# Fitting a helical minibinder to a metallo-beta-lactamase domain

How does a small helical protein grip a surface where greasy side chains lie among lysines and stretches of backbone? It has to cover the nonpolar groups without stranding a charge or a hydrogen-bonding group away from water. That is the problem posed by this site on a metallo-beta-lactamase domain-containing protein from Sulfuracidifex tepidarius. All structures and binding outcomes here come from computation rather than measurement.

Target sequence: MSLARIGKGTFMIELRQLGDYNVYLVEDKDGDFILIDSGNGSAINYIINSIMTLLGDKKRLKYFILLSNDEREAGGANVIYNVFTPIIISHSLIAKMVRSGKGMNGEIPPAPVNMEIRDKSYELENELTLKLAYHLASPHIIAATKDIVFSGTITDVSPLPRKTLCTIETCIKG

Starting binder, 75 residues: SLEDVAKPALKFAKKYLGKKRFKKFRRKFKSSFRKLIKKLKKKFKAGLLTSDEREDAFADAFYDALQEFDRKDKR

Computed backbone of the complex, before any changes:
């Protein structure tokens, strides 16, 4: 069971059994998709195949949100860009690091960042709210649909490869 | 605690700027950060801030300063 619906138009690619970290997909009103994170790179082919199974068309992956430059979240970003060429979005403070291949604790394959979020809150396609956050003083994004908050591995109290589902208020506080 | 936020923030700034520019950044903002920490501790003792609010205020100010420094240093 690799691809699971976890809410309205919201999907998770379960990667823990493959030694990687979960990634998420959110369908917008037009039937295009927003990817959240990319894992550490070790299961990137599985991630690509799962995305293609859900989407059927590479062009339907319109946006790709990097919640942080943690290698567990951004490790597959280079390959995602090469395959899908989505608009890559990140916190403005981490964009330079992602472009130069600098992860939080090590190197990541460099990837473009096409859109930098500088405002504390940004509405993407009326489907995702992106908020700037600084848990443990690490710049990152917390993303949320109406029902689900994507807080990333930095704010996850468990070191295991799974994103925590919580309200924006709860996740921002840690 | 503010130390729990300050240490990772300085680590990020060092990686973001590199060793040489980080030393400049620290020198330029050392006094301002000391004053900020003192002010936030005072407000916390007075019950005007929660622990989370104090840490958020520090991080906001720190990263505003980092972005301002990076813009002015003409990279």
């Amino acid at each position: 069971m690799s691809l699971a619906r976890i809410g309205k138009g919201t999907f998770m690619i379960e990667l823990r059994q493959l030694g990687d970290y979960n990634v998420y997909l959110v369908e917008d009103k037009d039937g295009d998709f927003i990817l959240i994170d990319s894992g550490n790179g070790s299961a990137i082919n599985y991630i690509i195949n799962s995305i293609m199974t859900l989407l059927g068309d590479k062009k339907r992956l319109k946006y790709f949100i990097l919640l942080s430059n943690d290698e567990r979240e951004a490790g597959g970003a280079n390959v995602i860009y090469n395959v899908f060429t989505p608009i890559i979005i990140s916190h403005s403070l981490i964009a330079k690091m992602v472009r130069s291949g600098k992860g939080m604790n090590g190197e990541i394959p460099p990837a473009p960042v096409n859109m930098e979020i500088r405002d504390k809150s940004y509405e993407l396609e009326n489907e995702l709210t992106l908020k700037l956050a600084y848990h443990l003083a690490s710049p990152h994004i917390i993303a949320a649909t109406k029902d689900i908050v994507f807080s990333g591995t930095i704010t996850d109290v468990s070191p295991l490869p799974r994103k925590t589902l919580c309200t924006i208020e709860t996740c921002i506080k840690g | 605690s503010l130390e729990d936020v300050a240490k990772p923030a300085l680590k990020f700034a060092k990686k973001y700027l590199g060793k040489k520019r980080f030393k400049k950044f620290r020198r330029k903002f050392k006094s301002s950060f000391r004053k900020l920490i003192k002010k936030l501790k005072k407000k916390f003792k007075a019950g005007l801030l929660t622990s989370d609010e104090r840490e958020d205020a520090f991080a906001d100010a720190f990263y505003d300063a980092l972005q301002e420094f990076d813009r002015k240093d003409k990279r």

The site includes a target helix bearing Ser92, Leu93, Lys96 and Met97, and nearby strand and loop residues Tyr134, Ala137 and Pro139. The binder meets it mainly with its first and third helices. Each trial mutates the incumbent, the best design so far, and is compared with it. All mutations are in the binder, and residues numbered above 75 always belong to the target.

## The two helices facing Leu93

Trial 1. How would you characterise the binding outcome of Phe12Leu/Asp60Phe?

Result: Greatly impaired binding is predicted. The binder's Phe12, on helix 1, lies against the target's Leu93, Met97 and Pro139, while Asp60, on helix 3, only grazes Lys120 and Tyr134. The variant has no reliable pose. Shrinking a ring and removing an acid near a lysine could each be costly. The starting design remains the incumbent.

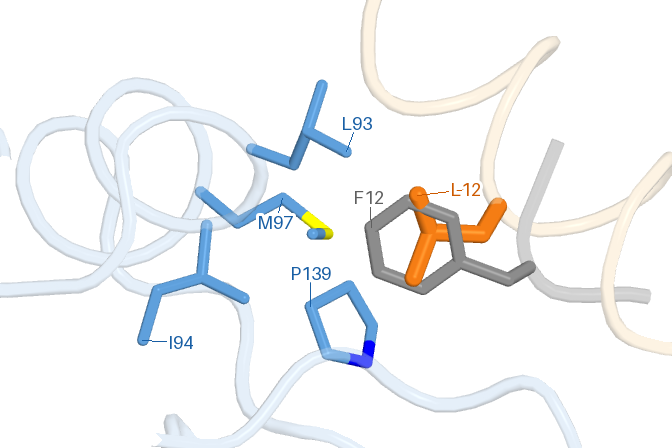
Phe12Leu beside target Leu93, Met97 and Pro139, with the old side chain gray, the new one orange and the target's residues blue. These views use one predicted model apiece and draw its polar contacts as dashes; the discussion ignores those that don't recur across predictions.

Trial 2. Is Lys11Thr/Tyr63Met/Asp70Trp likely to be harmful to binding?

Result: Yes, likely very harmful. Lys11 and Asp70 have no steady partners, but Tyr63, on helix 3, touches the target's Leu93, Tyr134, Ala137 and Pro139 and hydrogen-bonds to the Ala137 backbone. Methionine has neither ring nor hydroxyl, making it the main suspect for the variant's uncertain placement.

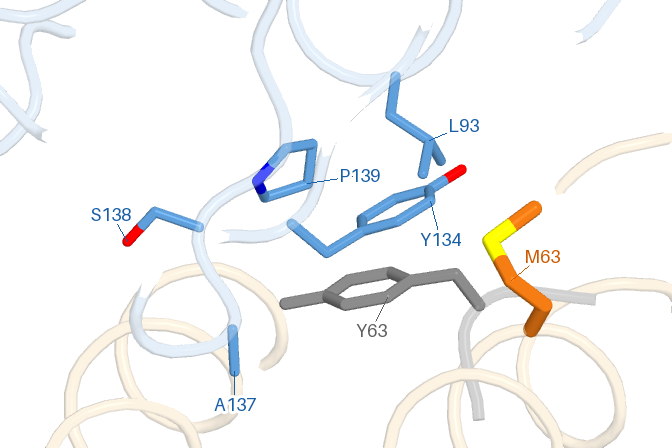
Tyr63Met laid onto the earlier pose, near target Leu93, Tyr134, Ala137 and Pro139.

Trial 3. Does Lys15Asp/Leu66Phe disrupt the binder's association with the target?

Result: No, predicted association is about the same. Lys15 rested against the target's Met97, whereas Asp15 makes a backbone hydrogen bond with Lys102. Phe66 meets Leu93 as leucine did. Elsewhere, Lys11 gains a hydrogen bond to the Met104 backbone, Tyr16 leaves Leu93, and Gln67 loses its bond to Ser92. Gains and losses seem to cancel, and neither mutation is kept.

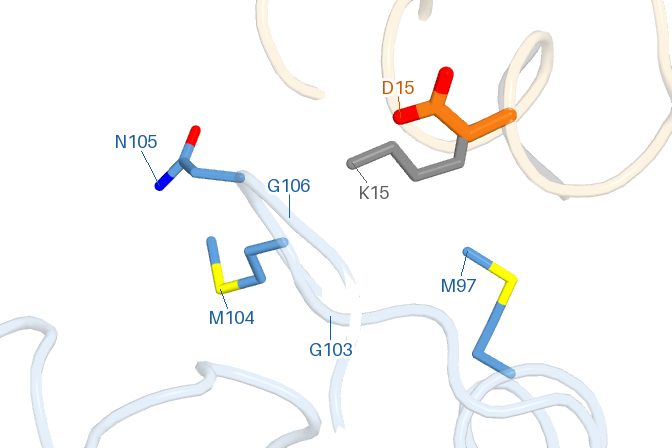
Lys15Asp near target Met97, Gly103, Met104 and Asn105.

Trial 4. Does the Phe12Leu/Asp56Glu variant show enhanced affinity over the incumbent?

Result: No, predicted affinity is diminished. Asp56, on helix 3, has no lasting target contact, and glutamate keeps its charge. Suspicion therefore falls on the smaller side chain at 12, although the variant's pose is too doubtful to show what it loses.

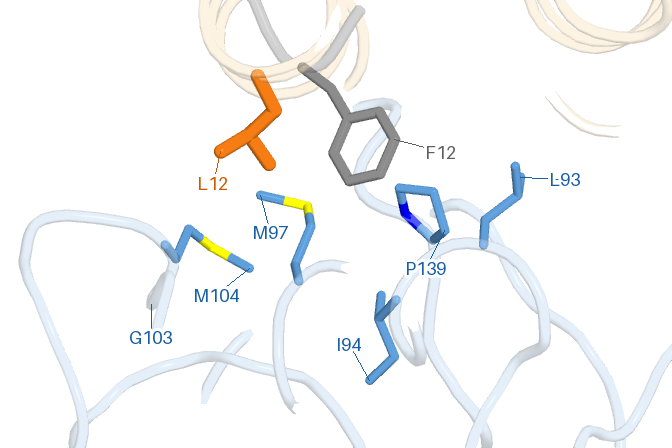
Phe12Leu laid onto the earlier pose, near target Leu93, Met97, Met104 and Pro139.

Trial 5. What binding outcome would you expect from Val5Ile/Tyr63Asp/Asp70Glu?

Result: Severely impaired binding is predicted, with no dependable pose. Val5 merely brushes the target's Ala137, and both it and Asp70 change conservatively. Tyr63Asp is more drastic: it puts a short, charged group where a ring covered nonpolar surface, and taking that charge out of water is probably expensive.

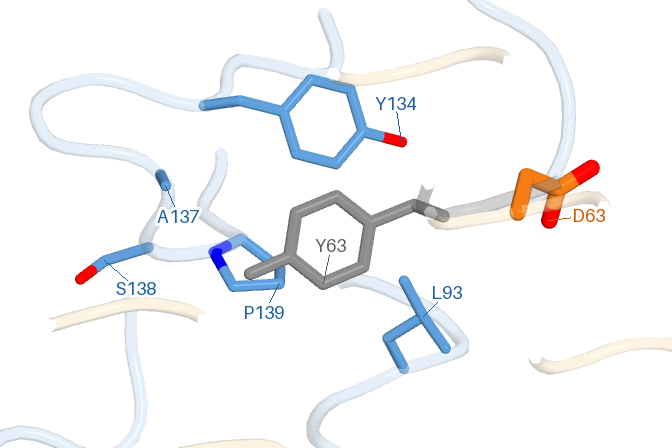
Tyr63Asp laid onto the earlier pose, near target Leu93, Tyr134, Ala137 and Pro139.

## The target helix around Lys96 and Met97

Trial 6. Is Tyr16Phe/Asp52Thr likely to be harmful to binding?

Result: No, likely neutral. Phe16, on helix 1, lies against the target's Leu93, Lys96 and Met97 just as tyrosine did, and position 52, on helix 3, has no steady contact either way. The ring at 16 appears to matter more than its hydroxyl. The incumbent stays.

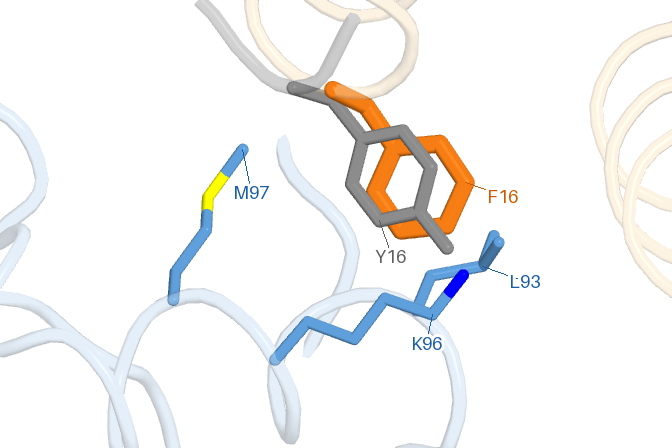
Tyr16Phe beside target Leu93, Lys96 and Met97.

Trial 7. Does Asp52Val/Leu66Gln/Arg75Lys disrupt association with the target?

Result: Yes, association is predicted to be badly disrupted, and the binder cannot be placed with confidence. Asp52 has no regular partner, and Arg75Lys leaves the binder's tail positive, where arginine sat near the like charge of the target's Lys96. Leu66Gln is the likeliest cause, since it offers Leu93 a polar amide in place of a hydrocarbon.

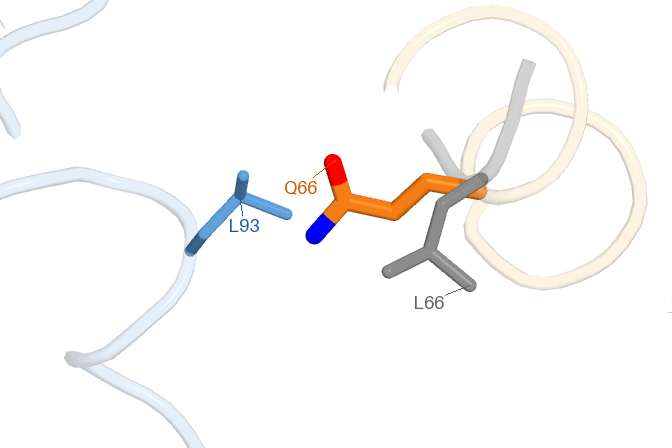
Leu66Gln laid onto the earlier pose, beside target Leu93.

## The surface from Leu93 to Pro139

Trial 8. Does Phe12Ile/Asp52Ile/Tyr63Trp give enhanced affinity over the incumbent?

Result: No, predicted affinity is sharply diminished. Apart from the change at noncontacting Asp52, this alters both rings that touch the target's Leu93 and Pro139. Isoleucine is smaller and branched, while tryptophan is bulkier and lacks tyrosine's hydroxyl. No trustworthy pose emerges, and either misfit could be responsible.

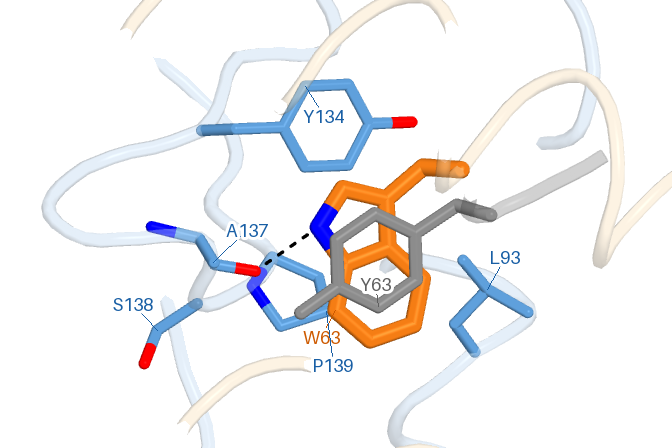
Tyr63Trp near target Leu93, Tyr134, Ala137 and Pro139.

Trial 9. How would you characterise the binding outcome of Asp52Glu/Tyr63Glu?

Result: Impaired binding is predicted, and the pose is uncertain. Asp52Glu is a mild change away from the contacts. Glutamate at 63 reaches farther than aspartate, but presumably shares its difficulty, since a carboxylate neither covers nonpolar surface well nor donates a hydrogen bond.

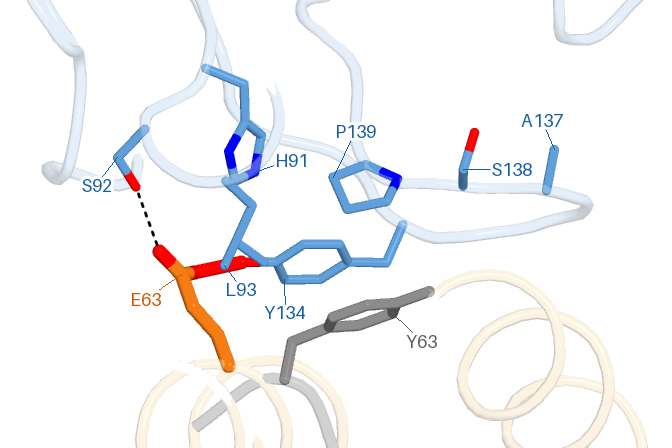
Tyr63Glu near target Ser92, Leu93, Tyr134, Ala137 and Pro139.

Trial 10. Is Phe12Leu/Asp70Thr likely to harm binding?

Result: Yes, likely very harmful. Leucine again replaces the ring against the target's Leu93, Met97 and Pro139, and again no convincing pose results. Asp70 has no steady contact to lose, so the contacts do not explain why this pair fares worse than Phe12Leu/Asp56Glu.

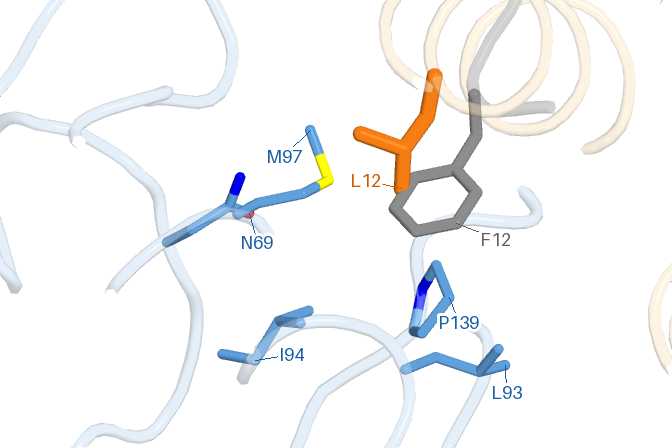
Phe12Leu laid onto the earlier pose, near target Leu93, Ile94, Met97 and Pro139.

Trial 11. Does Phe12Tyr/Tyr16Phe disrupt the binder's association with the target?

Result: Yes, association is predicted to suffer. The pair effectively moves a hydroxyl one turn along helix 1, keeping both rings that face the target's Leu93 and Met97. Tyr16Phe was tolerated in trial 6, but with no reliable pose here, the contacts offer no explanation for the decline.

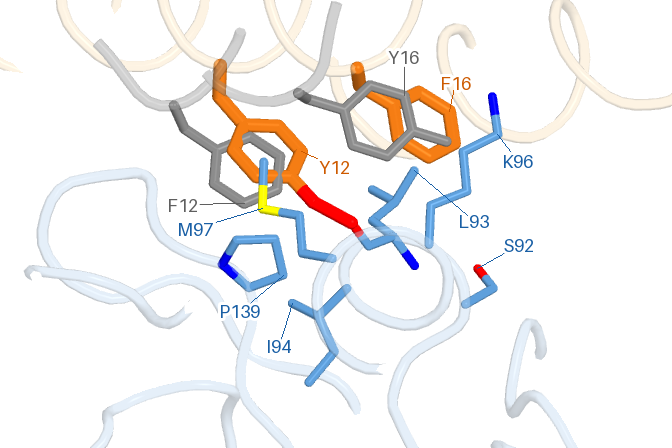
Phe12Tyr/Tyr16Phe beside target Leu93, Lys96, Met97 and Pro139.

## The edge near Ser92

Trial 12. Does the Phe12Leu/Gln67Phe variant show enhanced affinity over the incumbent?

Result: No, predicted affinity is comparable. Leu12 keeps the target's Leu93 and Pro139 but loses Met97. On helix 3, Gln67 touched Leu93 and hydrogen-bonded to Ser92, whereas Phe67 spreads across His91, Ser92, Leu93 and Arg118.

The binder shifts: Asp70 gains a salt bridge with Arg118, Tyr16 leaves Lys96, and Tyr63 leaves Pro139. Leucine at 12 can thus be accommodated, perhaps because the new ring compensates. Neither mutation is kept.

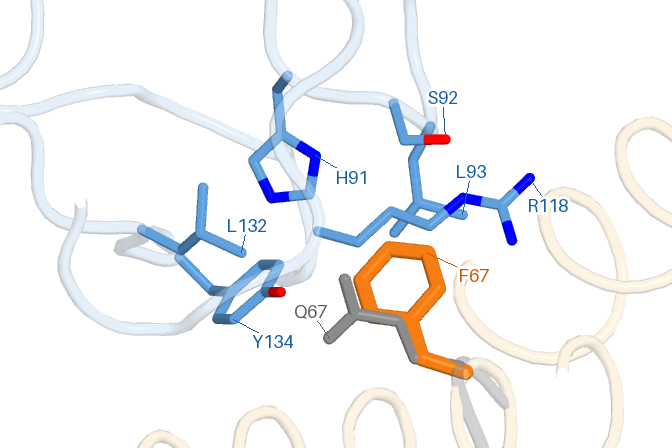
Gln67Phe, with the old binder laid onto the new pose, near target His91, Ser92, Leu93 and Arg118.

Trial 13. What binding outcome would you expect from Tyr16Glu/Leu66Met/Gln67Trp?

Result: Greatly impaired binding is predicted, without a credible pose. All three original residues touch the target's Leu93. Glutamate might pair with Lys96, but it sacrifices a ring that also covers Met97. Methionine is more flexible than leucine, and tryptophan may crowd Ser92. Their separate effects cannot be told apart.

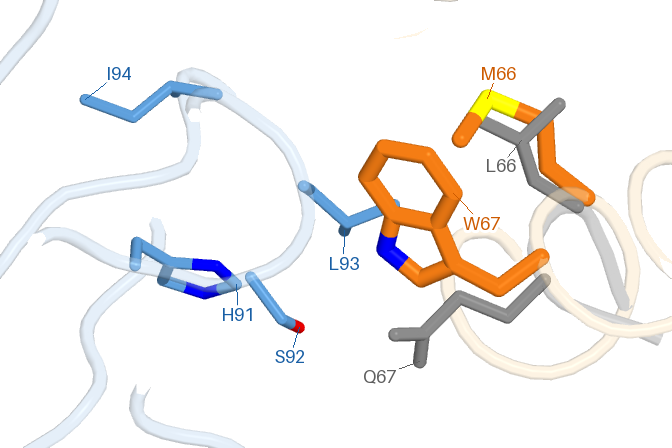
Leu66Met/Gln67Trp laid onto the earlier pose, near target His91, Ser92 and Leu93.

## Between Met97 and Tyr134

Trial 14. Is Val5Ile/Tyr63Ile likely to be harmful to binding?

Result: Yes, likely very harmful. Val5Ile adds just one carbon at the fringe of the interface. Isoleucine at 63 is nonpolar, but its side chain cannot hydrogen-bond to the target's Ala137 backbone. The binder's placement becomes doubtful, suggesting that greasiness alone is insufficient here.

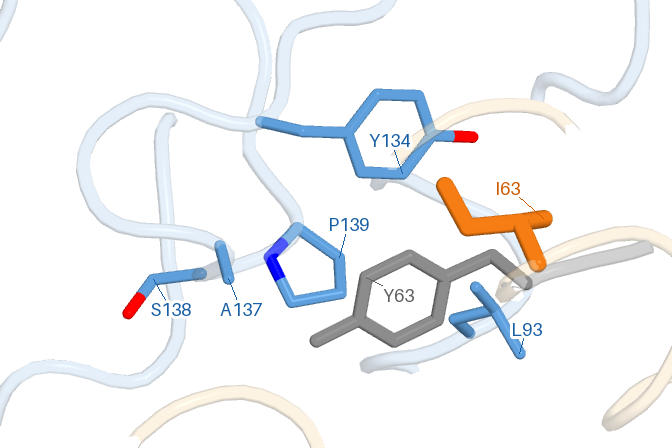
Tyr63Ile laid onto the earlier pose, near target Leu93, Tyr134, Ala137 and Pro139.

Trial 15. Does Phe12Tyr/Tyr16Phe/Tyr63His disrupt association with the target?

Result: Yes, severe disruption is predicted, with no settled pose. This is the pair from trial 11 plus Tyr63His, and it falls further. Histidine is aromatic and can donate a hydrogen bond, but it may be too short and polar to span the target's Leu93 and Ala137. The starting design is still the incumbent.

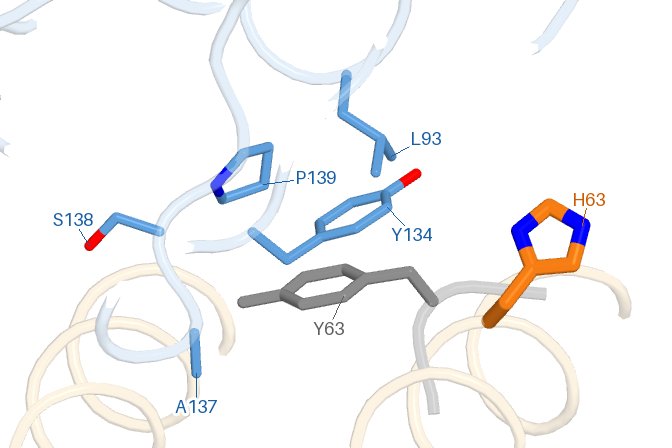
Tyr63His laid onto the earlier pose, near target Leu93, Tyr134, Ala137 and Pro139.

Trial 16. Does Lys7Ala/Phe12Tyr give enhanced affinity over the incumbent?

Result: Yes, predicted affinity is greatly enhanced. Tyr12 stays against the target's Met97 and Pro139, and its contact with Leu93 becomes a hydrogen bond to that residue's backbone. Position 7 has no steady contact before or after, though alanine may stabilise helix 1.

The new bond is a tempting explanation, but Phe12Tyr also appeared in the poorer variants of trials 11 and 15, so the credit belongs to the pair. Both mutations pass into the new incumbent.

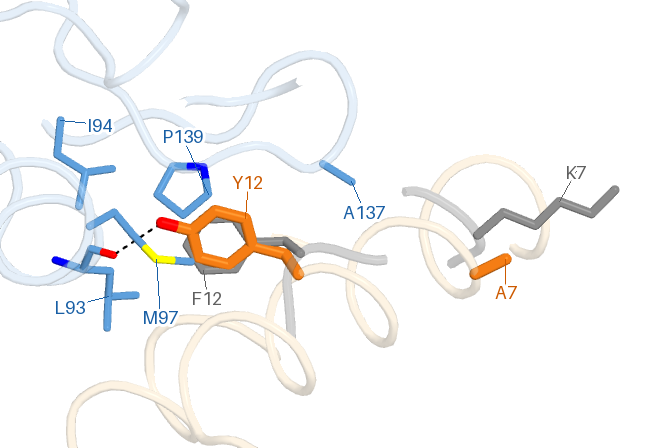
Lys7Ala/Phe12Tyr, with target Leu93, Met97, Ala137 and Pro139.

Trial 17. How would you characterise the binding outcome of Tyr16Phe/Ala59Leu/Gln67Glu?

Result: Improved binding is predicted. Phe16 keeps the target's Leu93, Lys96 and Met97, though a backbone hydrogen bond with Lys96 disappears. On helix 3, Ala59 touched only Tyr134, while Leu59 also reaches Ala137. Glu67 preserves glutamine's contact with Leu93 and hydrogen bond to Ser92. Asp60 now leans against Tyr134, and Tyr63 loses its packing against Ala137.

Fuller coverage at 59 and extra negative charge near a lysine-bearing surface may both help, but neither is isolated. All three mutations are kept. Tyr12 and Phe16 now coexist well, so their showing in trial 11 apparently depended on context.

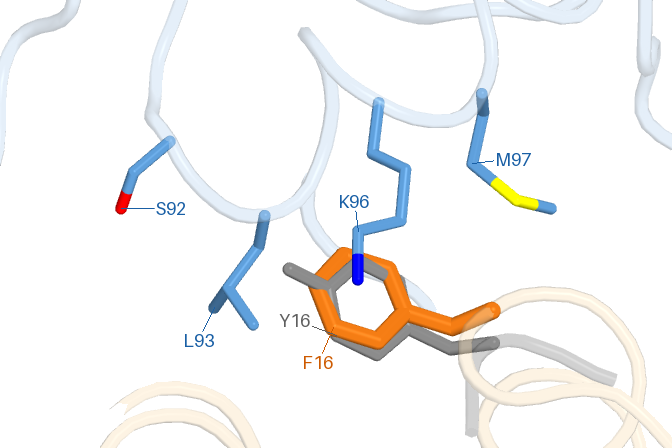
Tyr16Phe beside target Ser92, Leu93, Lys96 and Met97.

## What this target wants

The best design overall carries Lys7Ala/Phe12Tyr/Tyr16Phe/Ala59Leu/Gln67Glu. It has a confidently modelled interface and is predicted to bind far better than the start.

Final binder: SLEDVAAPALKYAKKFLGKKRFKKFRRKFKSSFRKLIKKLKKKFKAGLLTSDEREDAFLDAFYDALEEFDRKDKR

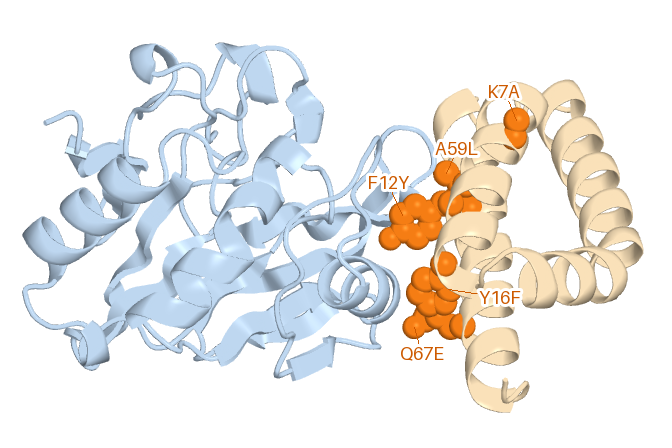
The whole final complex, with the target pale blue, the binder pale orange and the side chains that differ from the start as orange spheres.

The predictions favor aromatic rings at binder positions 12, 16 and 63, gathered around the target's Leu93. Tyr12, in a design that also has Ala7, covers Met97 and Pro139 and bonds to the Leu93 backbone. Tyr63 covers Leu93, Tyr134 and Pro139 and bonds to the Ala137 backbone, and every variant that replaced it fared worse. Position 16 accepts phenylalanine or tyrosine.

Around these rings, the models favor a nonpolar side chain at 66 against Leu93, and accommodate leucine at 59 against Tyr134 and Ala137. Acids appear to suit the rim: in the final model Glu67 bonds to Ser92, Asp60 and Asp64 pair with the target's Lys120, and Asp70 pairs with Lys96.

The predictions argue against replacing Tyr63, shrinking position 12 without compensation, or putting a charge at 16 or a polar amide at 66. Because mutations always came in groups, these preferences remain inferences, and the firmest is to keep tyrosine at 63.